Designing a nanobody against a helix-turn-helix regulator

The site on this helix-turn-helix transcriptional regulator from Erysipelotrichaceae mixes greasy side chains with lysines and glutamates, across helices and loops. A binder has to cover the nonpolar parts without stranding the neighboring charges. All structures and binding effects here were computed, not measured.

Target: MKSPQNVVKGETMNPHEIGVTLRKLRGIRTIKTVAQALGVTESAVANWENGIRIPRDEMKKRIAEYYGVKAGEIFFEE

Starting nanobody: QVQLVETGGGLVQPGGSLRLSCTASGFTGRIRLATWYRQAPGKQRELVAVILGRLGSTNYTDSVRGRFTISRDNTKNMVYLQMNSLKPEDTAVYYCNVGSTDSWGQGTQVTVSS

Predicted complex (target, then binder):
């Protein structure tokens, strides 16, 4: 596993940084609201935000569209 | 050890404008993720605006969309919030945050009142 300092451009950002970004994007919306909008469980949203799991590639696109930002800016270095 | 200082708040009449500034002292590298939050008395701190990524994609809470603009200047480690068409409902203490920082500044008070 590569250290954070050796991450190559385009590689997946670490799960904790993804989680922080998703939590900040969610803001005051509830986990329930986001889960319903994305068609996933509340546990899935919570696990992403806590850095336990990274969303699958198809879901990355849907999350980015939901939050109105580009997927690469949430999920990938650079 | 990032220190966040918000400035630019004040008293303004409805329809007025303010520009908030955020200095992220001690932050190294590019500000990739920056946010503005606000907290009115008796309410939860709410996300207002976000700027994210190399290209600087932005998003806003619905109540400020079209009126507020977040921007950043990585050469100065600064984040800004331009607030136009201010309404009494925008009255709050405004806070910035950068990256994954857990610390907060004191915020800057914005009061919109006739």
């Amino acid at each position: 596993m590569k250290s954070p300092q050796n991450v190559v451009k385009g590689e997946t950002m670490n799960p904790h940084e993804i989680g922080v970004t998703l939590r900040k994007l969610r803001g005051i919306r509830t986990i329930k609201t986001v889960a319903q909008a994305l068609g996933v469980t509340e546990s899935a949203v919570a696990n992403w935000e806590n850095g336990i799991r990274i969303p699958r590639d198809e879901m990355k696109k849907r999350i980015a569209e939901y939050y109105g930002v580009k997927a690469g800016e949430i999920f990938f270095e650079e | 050890q990032v220190q966040l200082v918000e400035t630019g708040g004040g008293l303004v009449q409805p329809g007025g404008s303010l520009r908030l500034s955020c200095t992220a002292s001690g932050f190294t590298g590019r500000i990739r993720l920056a946010t503005w939050y606000r907290q009115a008395p008796g309410k939860q701190r709410e996300l207002v605006a976000v700027i994210l990524g190399r290209l600087g994609s932005t998003n806003y809470t619905d109540s400020v969309r079209g009126r507020f603009t977040i921007s950043r200047d990585n050469t100065k480690n600064m984040v800004y919030l331009q607030m136009n068409s201010l309404k009494p409902e925008d009255t709050a203490v405004y806070y910035c945050n950068v990256g994954s920082t857990d610390s907060w500044g004191q915020g800057t008070q914005v009061t919109v009142s006739s």

Numbering is sequential along each chain, not by an antibody scheme. Substitutions are always in the binder.

Round 1. With R32M, L33S, S57Y and S100Y, the binder likely ranked far below the starting design. In the original, R32 hydrogen-bonded to the backbone of target E73, while L33, S57 and S100 rested on target K24, V69 and V20, respectively. The variant could not be placed reliably, and no single substitution could be blamed.

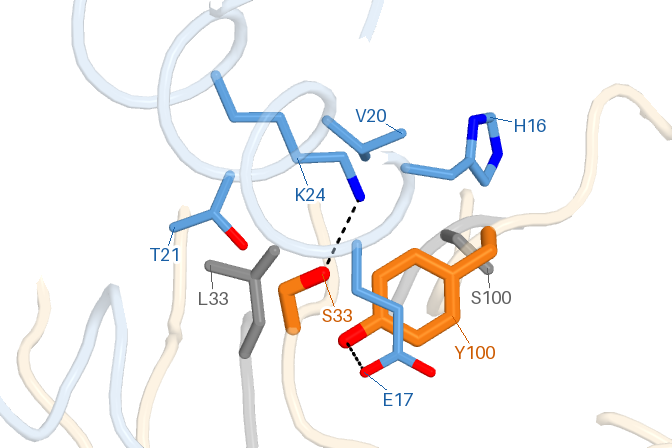
S100Y and L33S near target V20 and K24, with old side chains gray, new ones orange and target residues blue. The close-ups each come from a single predicted structure, whose polar contacts are dashed; only those that persist from model to model count as bonds in the text.

Round 2. With S57V alone, the binder was expected to bind less tightly. S57, in CDR2, had hydrogen-bonded to target E73 through both side chain and backbone. Losing the hydroxyl may have mattered in this version of the loop, but the variant's pose was too uncertain to tell.

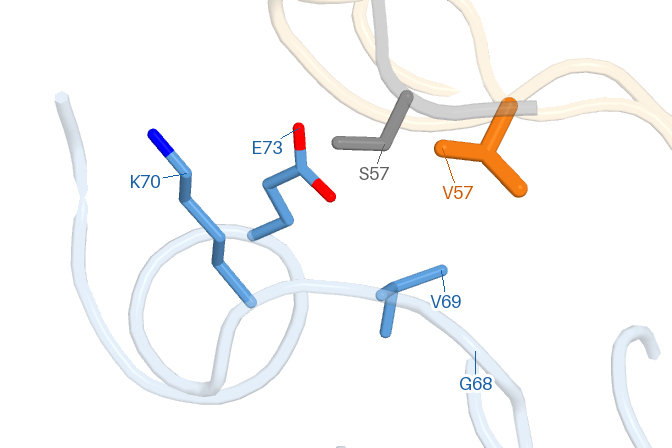
S57V with target V69, K70 and E73.

Round 3. Versus the starting design, the L55R variant was probably an equally good binder, and it was not kept. L55, in CDR2, had made a backbone hydrogen bond to target E73. Arginine only grazed target K70, E73 and E78, while binder L33 gained contact with target T21, perhaps an even trade.

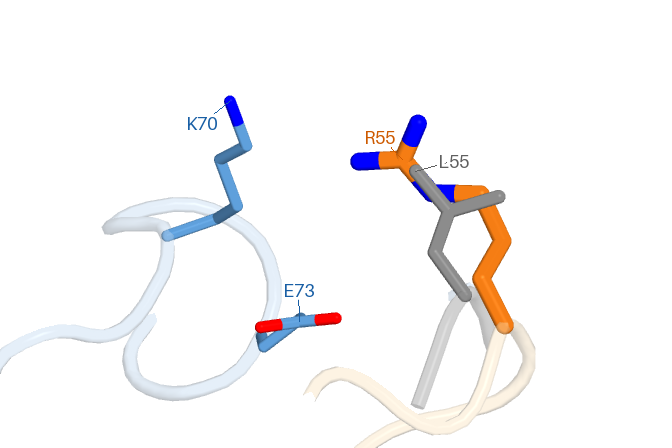
L55R with target K70 and E73.

Round 4. V50L, L52Y, G53A and N59Y together gave much looser predicted binding. In the starting CDR2, V50 met target L25, L52 nestled among target T21, V69, E73 and I74, and N59 bonded to the backbone of target Y67. All the replacements were larger, so crowding was plausible, though no trustworthy pose emerged.

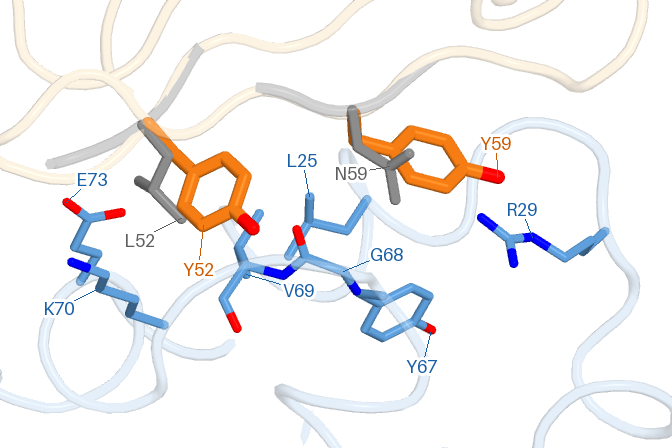
L52Y and N59Y laid onto the earlier design's pose, with target L25, Y67, V69 and E73.

Round 5. Swapping in L52I, G53S, S57R and N97T left a far weaker predicted binder. These altered the CDR2 face against target V69 and E73 and replaced the CDR3 asparagine that hydrogen-bonded to target K24. Without a dependable pose, their effects could not be separated, and the starting design remained the best.

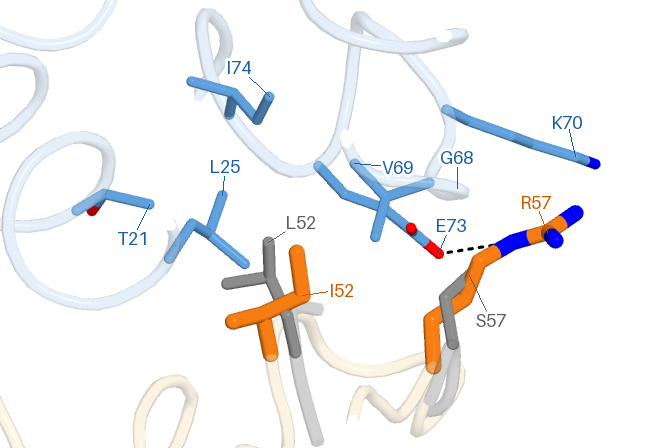
L52I and S57R with target T21, L25, V69 and E73.

Round 6. Next to the starting design, the variant with V50I, L55R, G56P and S100Y was predicted to bind better, and it became the best design so far. I50 reached target K24 as well as L25. In CDR3, Y100 spread across target M13, E17 and V20, where serine had met only V20. P56, like glycine, just brushed target E73, and R55 sat near the like charge of target K70. Extra buried surface plausibly helped, but the gain belonged to the set.

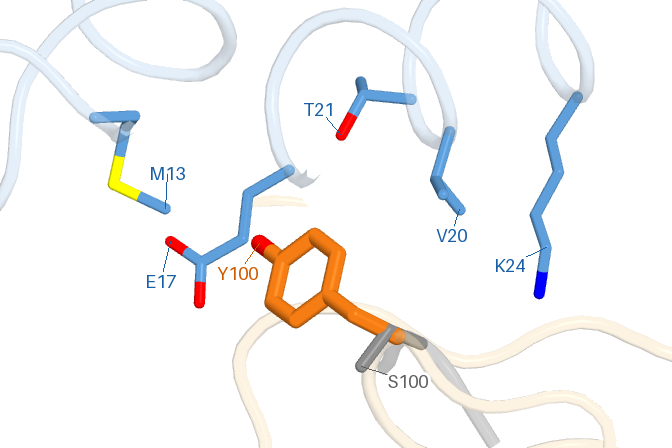
S100Y with target M13, E17 and V20.

Round 7. With R54I, the binder likely ranked above the round 6 design, and the substitution was carried forward. R54, in CDR2, had by then lost its original salt bridge to target E78 and merely leaned on it. Isoleucine kept that contact and added a backbone hydrogen bond. Binder R32 also reached E78, although L52 lost target I74. Removing one arginine may have made room for the other.

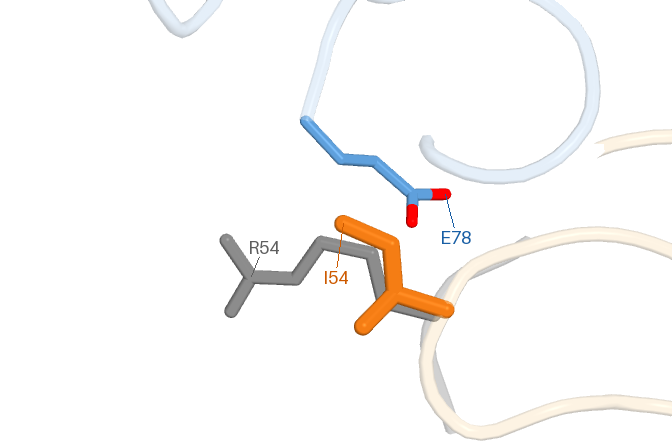
R54I with target E78.

Round 8. With Y100F, the binder was expected to bind much less tightly than the best design so far. The ring still covered target M13, E17 and V20, but the backbone hydrogen bond to target H16 disappeared. Binder R32 lost its contact and salt bridge with target E78, while L52 regained target I74. The hydroxyl had no identified partner, so its value may have been indirect.

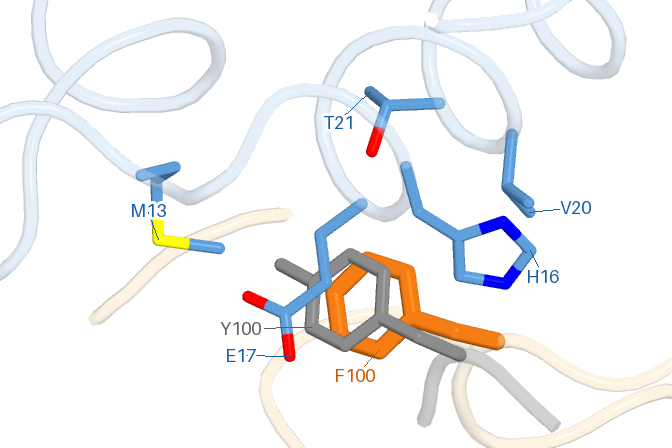
Y100F with target M13, H16, E17 and V20.

Round 9. Versus the best design so far, the Y100R variant was probably a far weaker binder. Arginine touched target E17 and V20 without forming a salt bridge, and gave up M13 and H16. Binder R32 also lost its hold on target G72, F76 and E78. Both replacements for tyrosine thus disturbed R32, suggesting that these positions worked together.

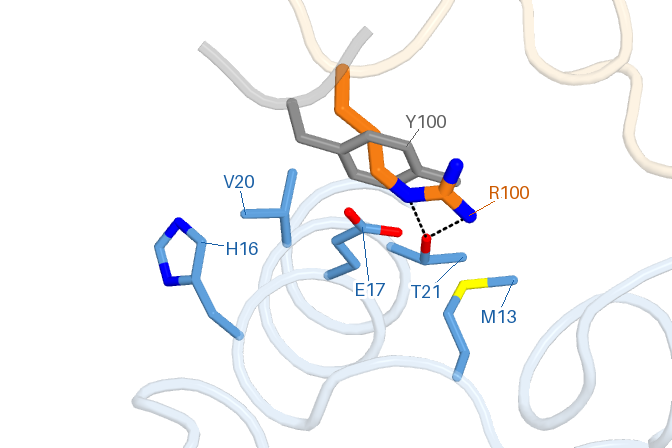
Y100R with target M13, H16, E17 and V20.

Round 10. S57N made predicted binding much looser. Asparagine lay against target V69 and E73 but reproduced none of serine's hydrogen bonds. Binder R55 no longer sat near target K70, which evidently did not compensate. A longer polar group without a bonding partner may have been costly to bury here.

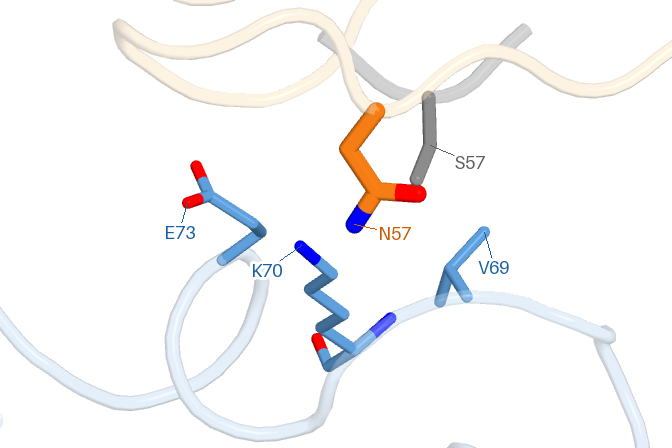
S57N with target V69, K70 and E73.

Round 11. Swapping in G53F left a far weaker predicted binder. G53, in CDR2, only skimmed target E73 and E78, and the variant had no reliable pose. Glycine permits tight turns and takes little room, so a ring could have distorted the loop or collided with the target.

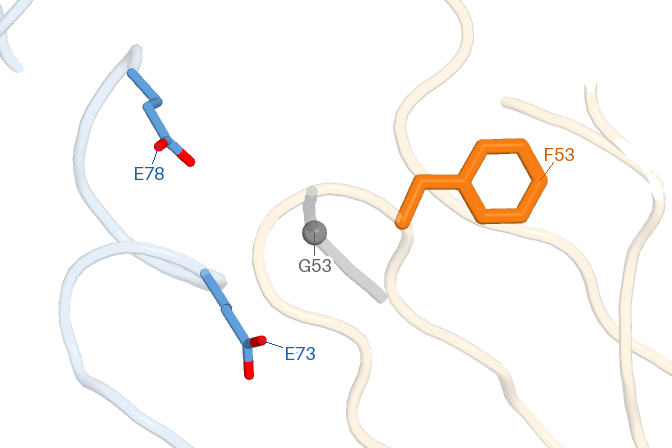
G53F with target E73 and E78.

Round 12. Next to the best design so far, the P56G variant was predicted to bind worse. Both residues made only glancing contact with target E73, so contacts did not explain it. Proline may have stiffened CDR2 in a useful shape, and this reversal suggested it had contributed in round 6.

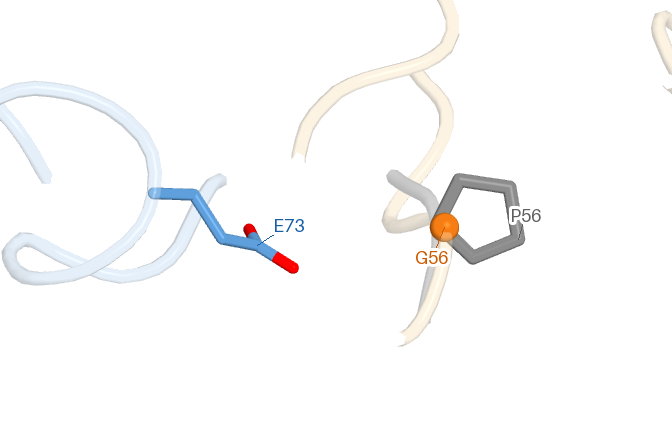
P56G with target E73.

Round 13. With R32W, the binder likely ranked far below the best design so far. This CDR1 arginine had hydrogen-bonded to the backbone of target G72, E73 and F76, touched M13 and formed a salt bridge with E78. Tryptophan kept only the E73 bond, while lying against E73 and F76. Binder I54 lost target E78, and Y100 lost its bond to target H16. An indole apparently could not replace a charged group that donates hydrogen bonds in several directions.

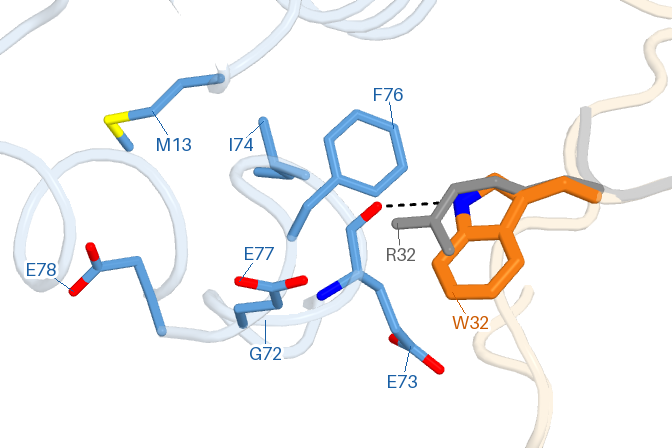
R32W with target M13, G72, E73, F76 and E78.

Round 14. With T35V, the binder was expected to bind less tightly. Valine has nearly threonine's shape, and it kept this CDR1 position in contact with target K24 but lost the hydrogen bond. That pointed to the hydroxyl as a useful partner for the lysine.

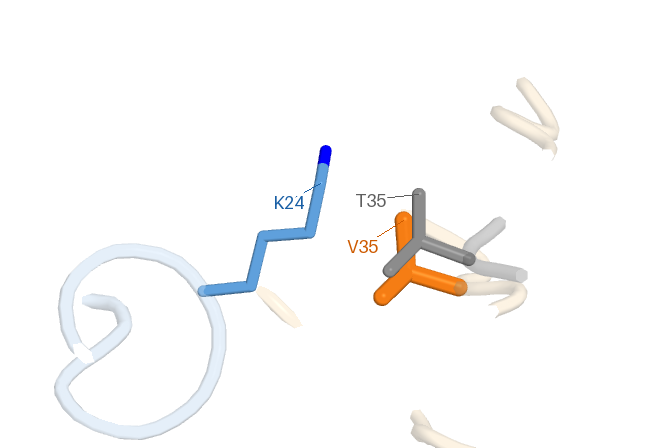
T35V with target K24.

Round 15. Versus the best design so far, the G99K variant was probably the weaker binder. G99, in CDR3, had been in light contact with target K24, whereas lysine found no lasting partner. Charge repulsion or lost backbone flexibility could have been responsible, but the contacts did not settle it.

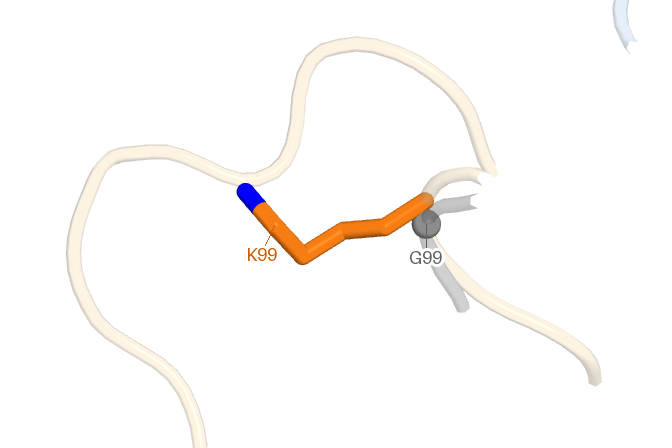
G99K, with no target residue close enough to be drawn.

Round 16. G53Y gave much looser predicted binding. As with phenylalanine, no credible pose emerged once a ring replaced the glycine beside target E73 and E78. Adding a hydroxyl offered no rescue, consistent with a problem of bulk or backbone geometry.

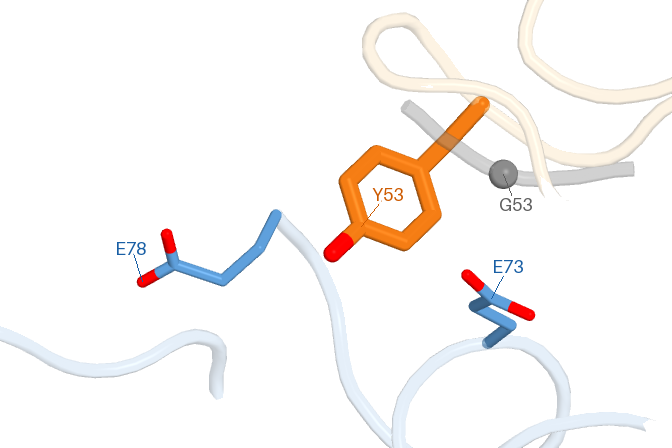
G53Y with target E73 and E78.

Round 17. Swapping S57V into the best design so far produced a far stronger predicted binder, and it was kept. Valine gave up serine's hydrogen bonds to target E73 but stayed against target V69, and binder L52 gained contact with target L25. A compact nonpolar group plausibly suited this patch better than serine or asparagine. The same substitution had hurt in round 2, so its benefit apparently depended on the changes kept since, perhaps the stiffer loop or R55, which now formed a salt bridge with E73.

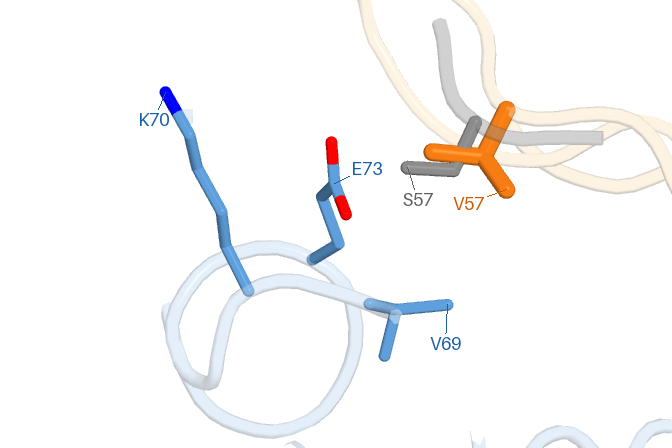
S57V with target V69, K70 and E73.

The round 17 design was the best overall, carrying V50I, R54I, L55R, G56P, S57V and S100Y. It was predicted to bind far better than the start, with a confidently modelled interface.

Final nanobody: QVQLVETGGGLVQPGGSLRLSCTASGFTGRIRLATWYRQAPGKQRELVAIILGIRPVTNYTDSVRGRFTISRDNTKNMVYLQMNSLKPEDTAVYYCNVGYTDSWGQGTQVTVSS

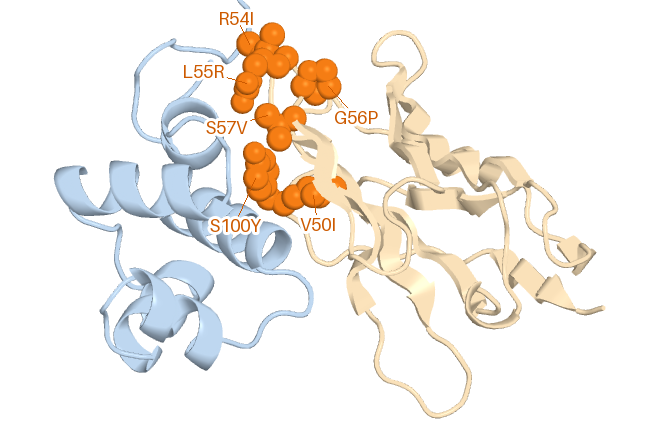
The final complex, with the target pale blue, the binder pale orange and side chains that differ from the start as orange spheres.

For this target, the predictions favor arginine at binder position 32, bonding to the target backbone at G72, E73 and F76, and tyrosine at 100, covering target M13, E17 and V20. Target K24 appears to want both nonpolar cover, from binder L33, L47 and I50, and polar partners, from T35 and N97, though only T35 was tested alone. In CDR2, the favored design sets aliphatic I50, L52 and V57 against the target patch of T21, L25 and V69, with I54 against target E78 and proline at 56.

The predictions argue against rings in place of binder G53, tryptophan at 32, valine at 35, asparagine at 57, lysine at 99, and phenylalanine or arginine at 100. They favor valine at 57 only in the remodelled binder, so a substitution that fails early can deserve another try once its neighbors have changed.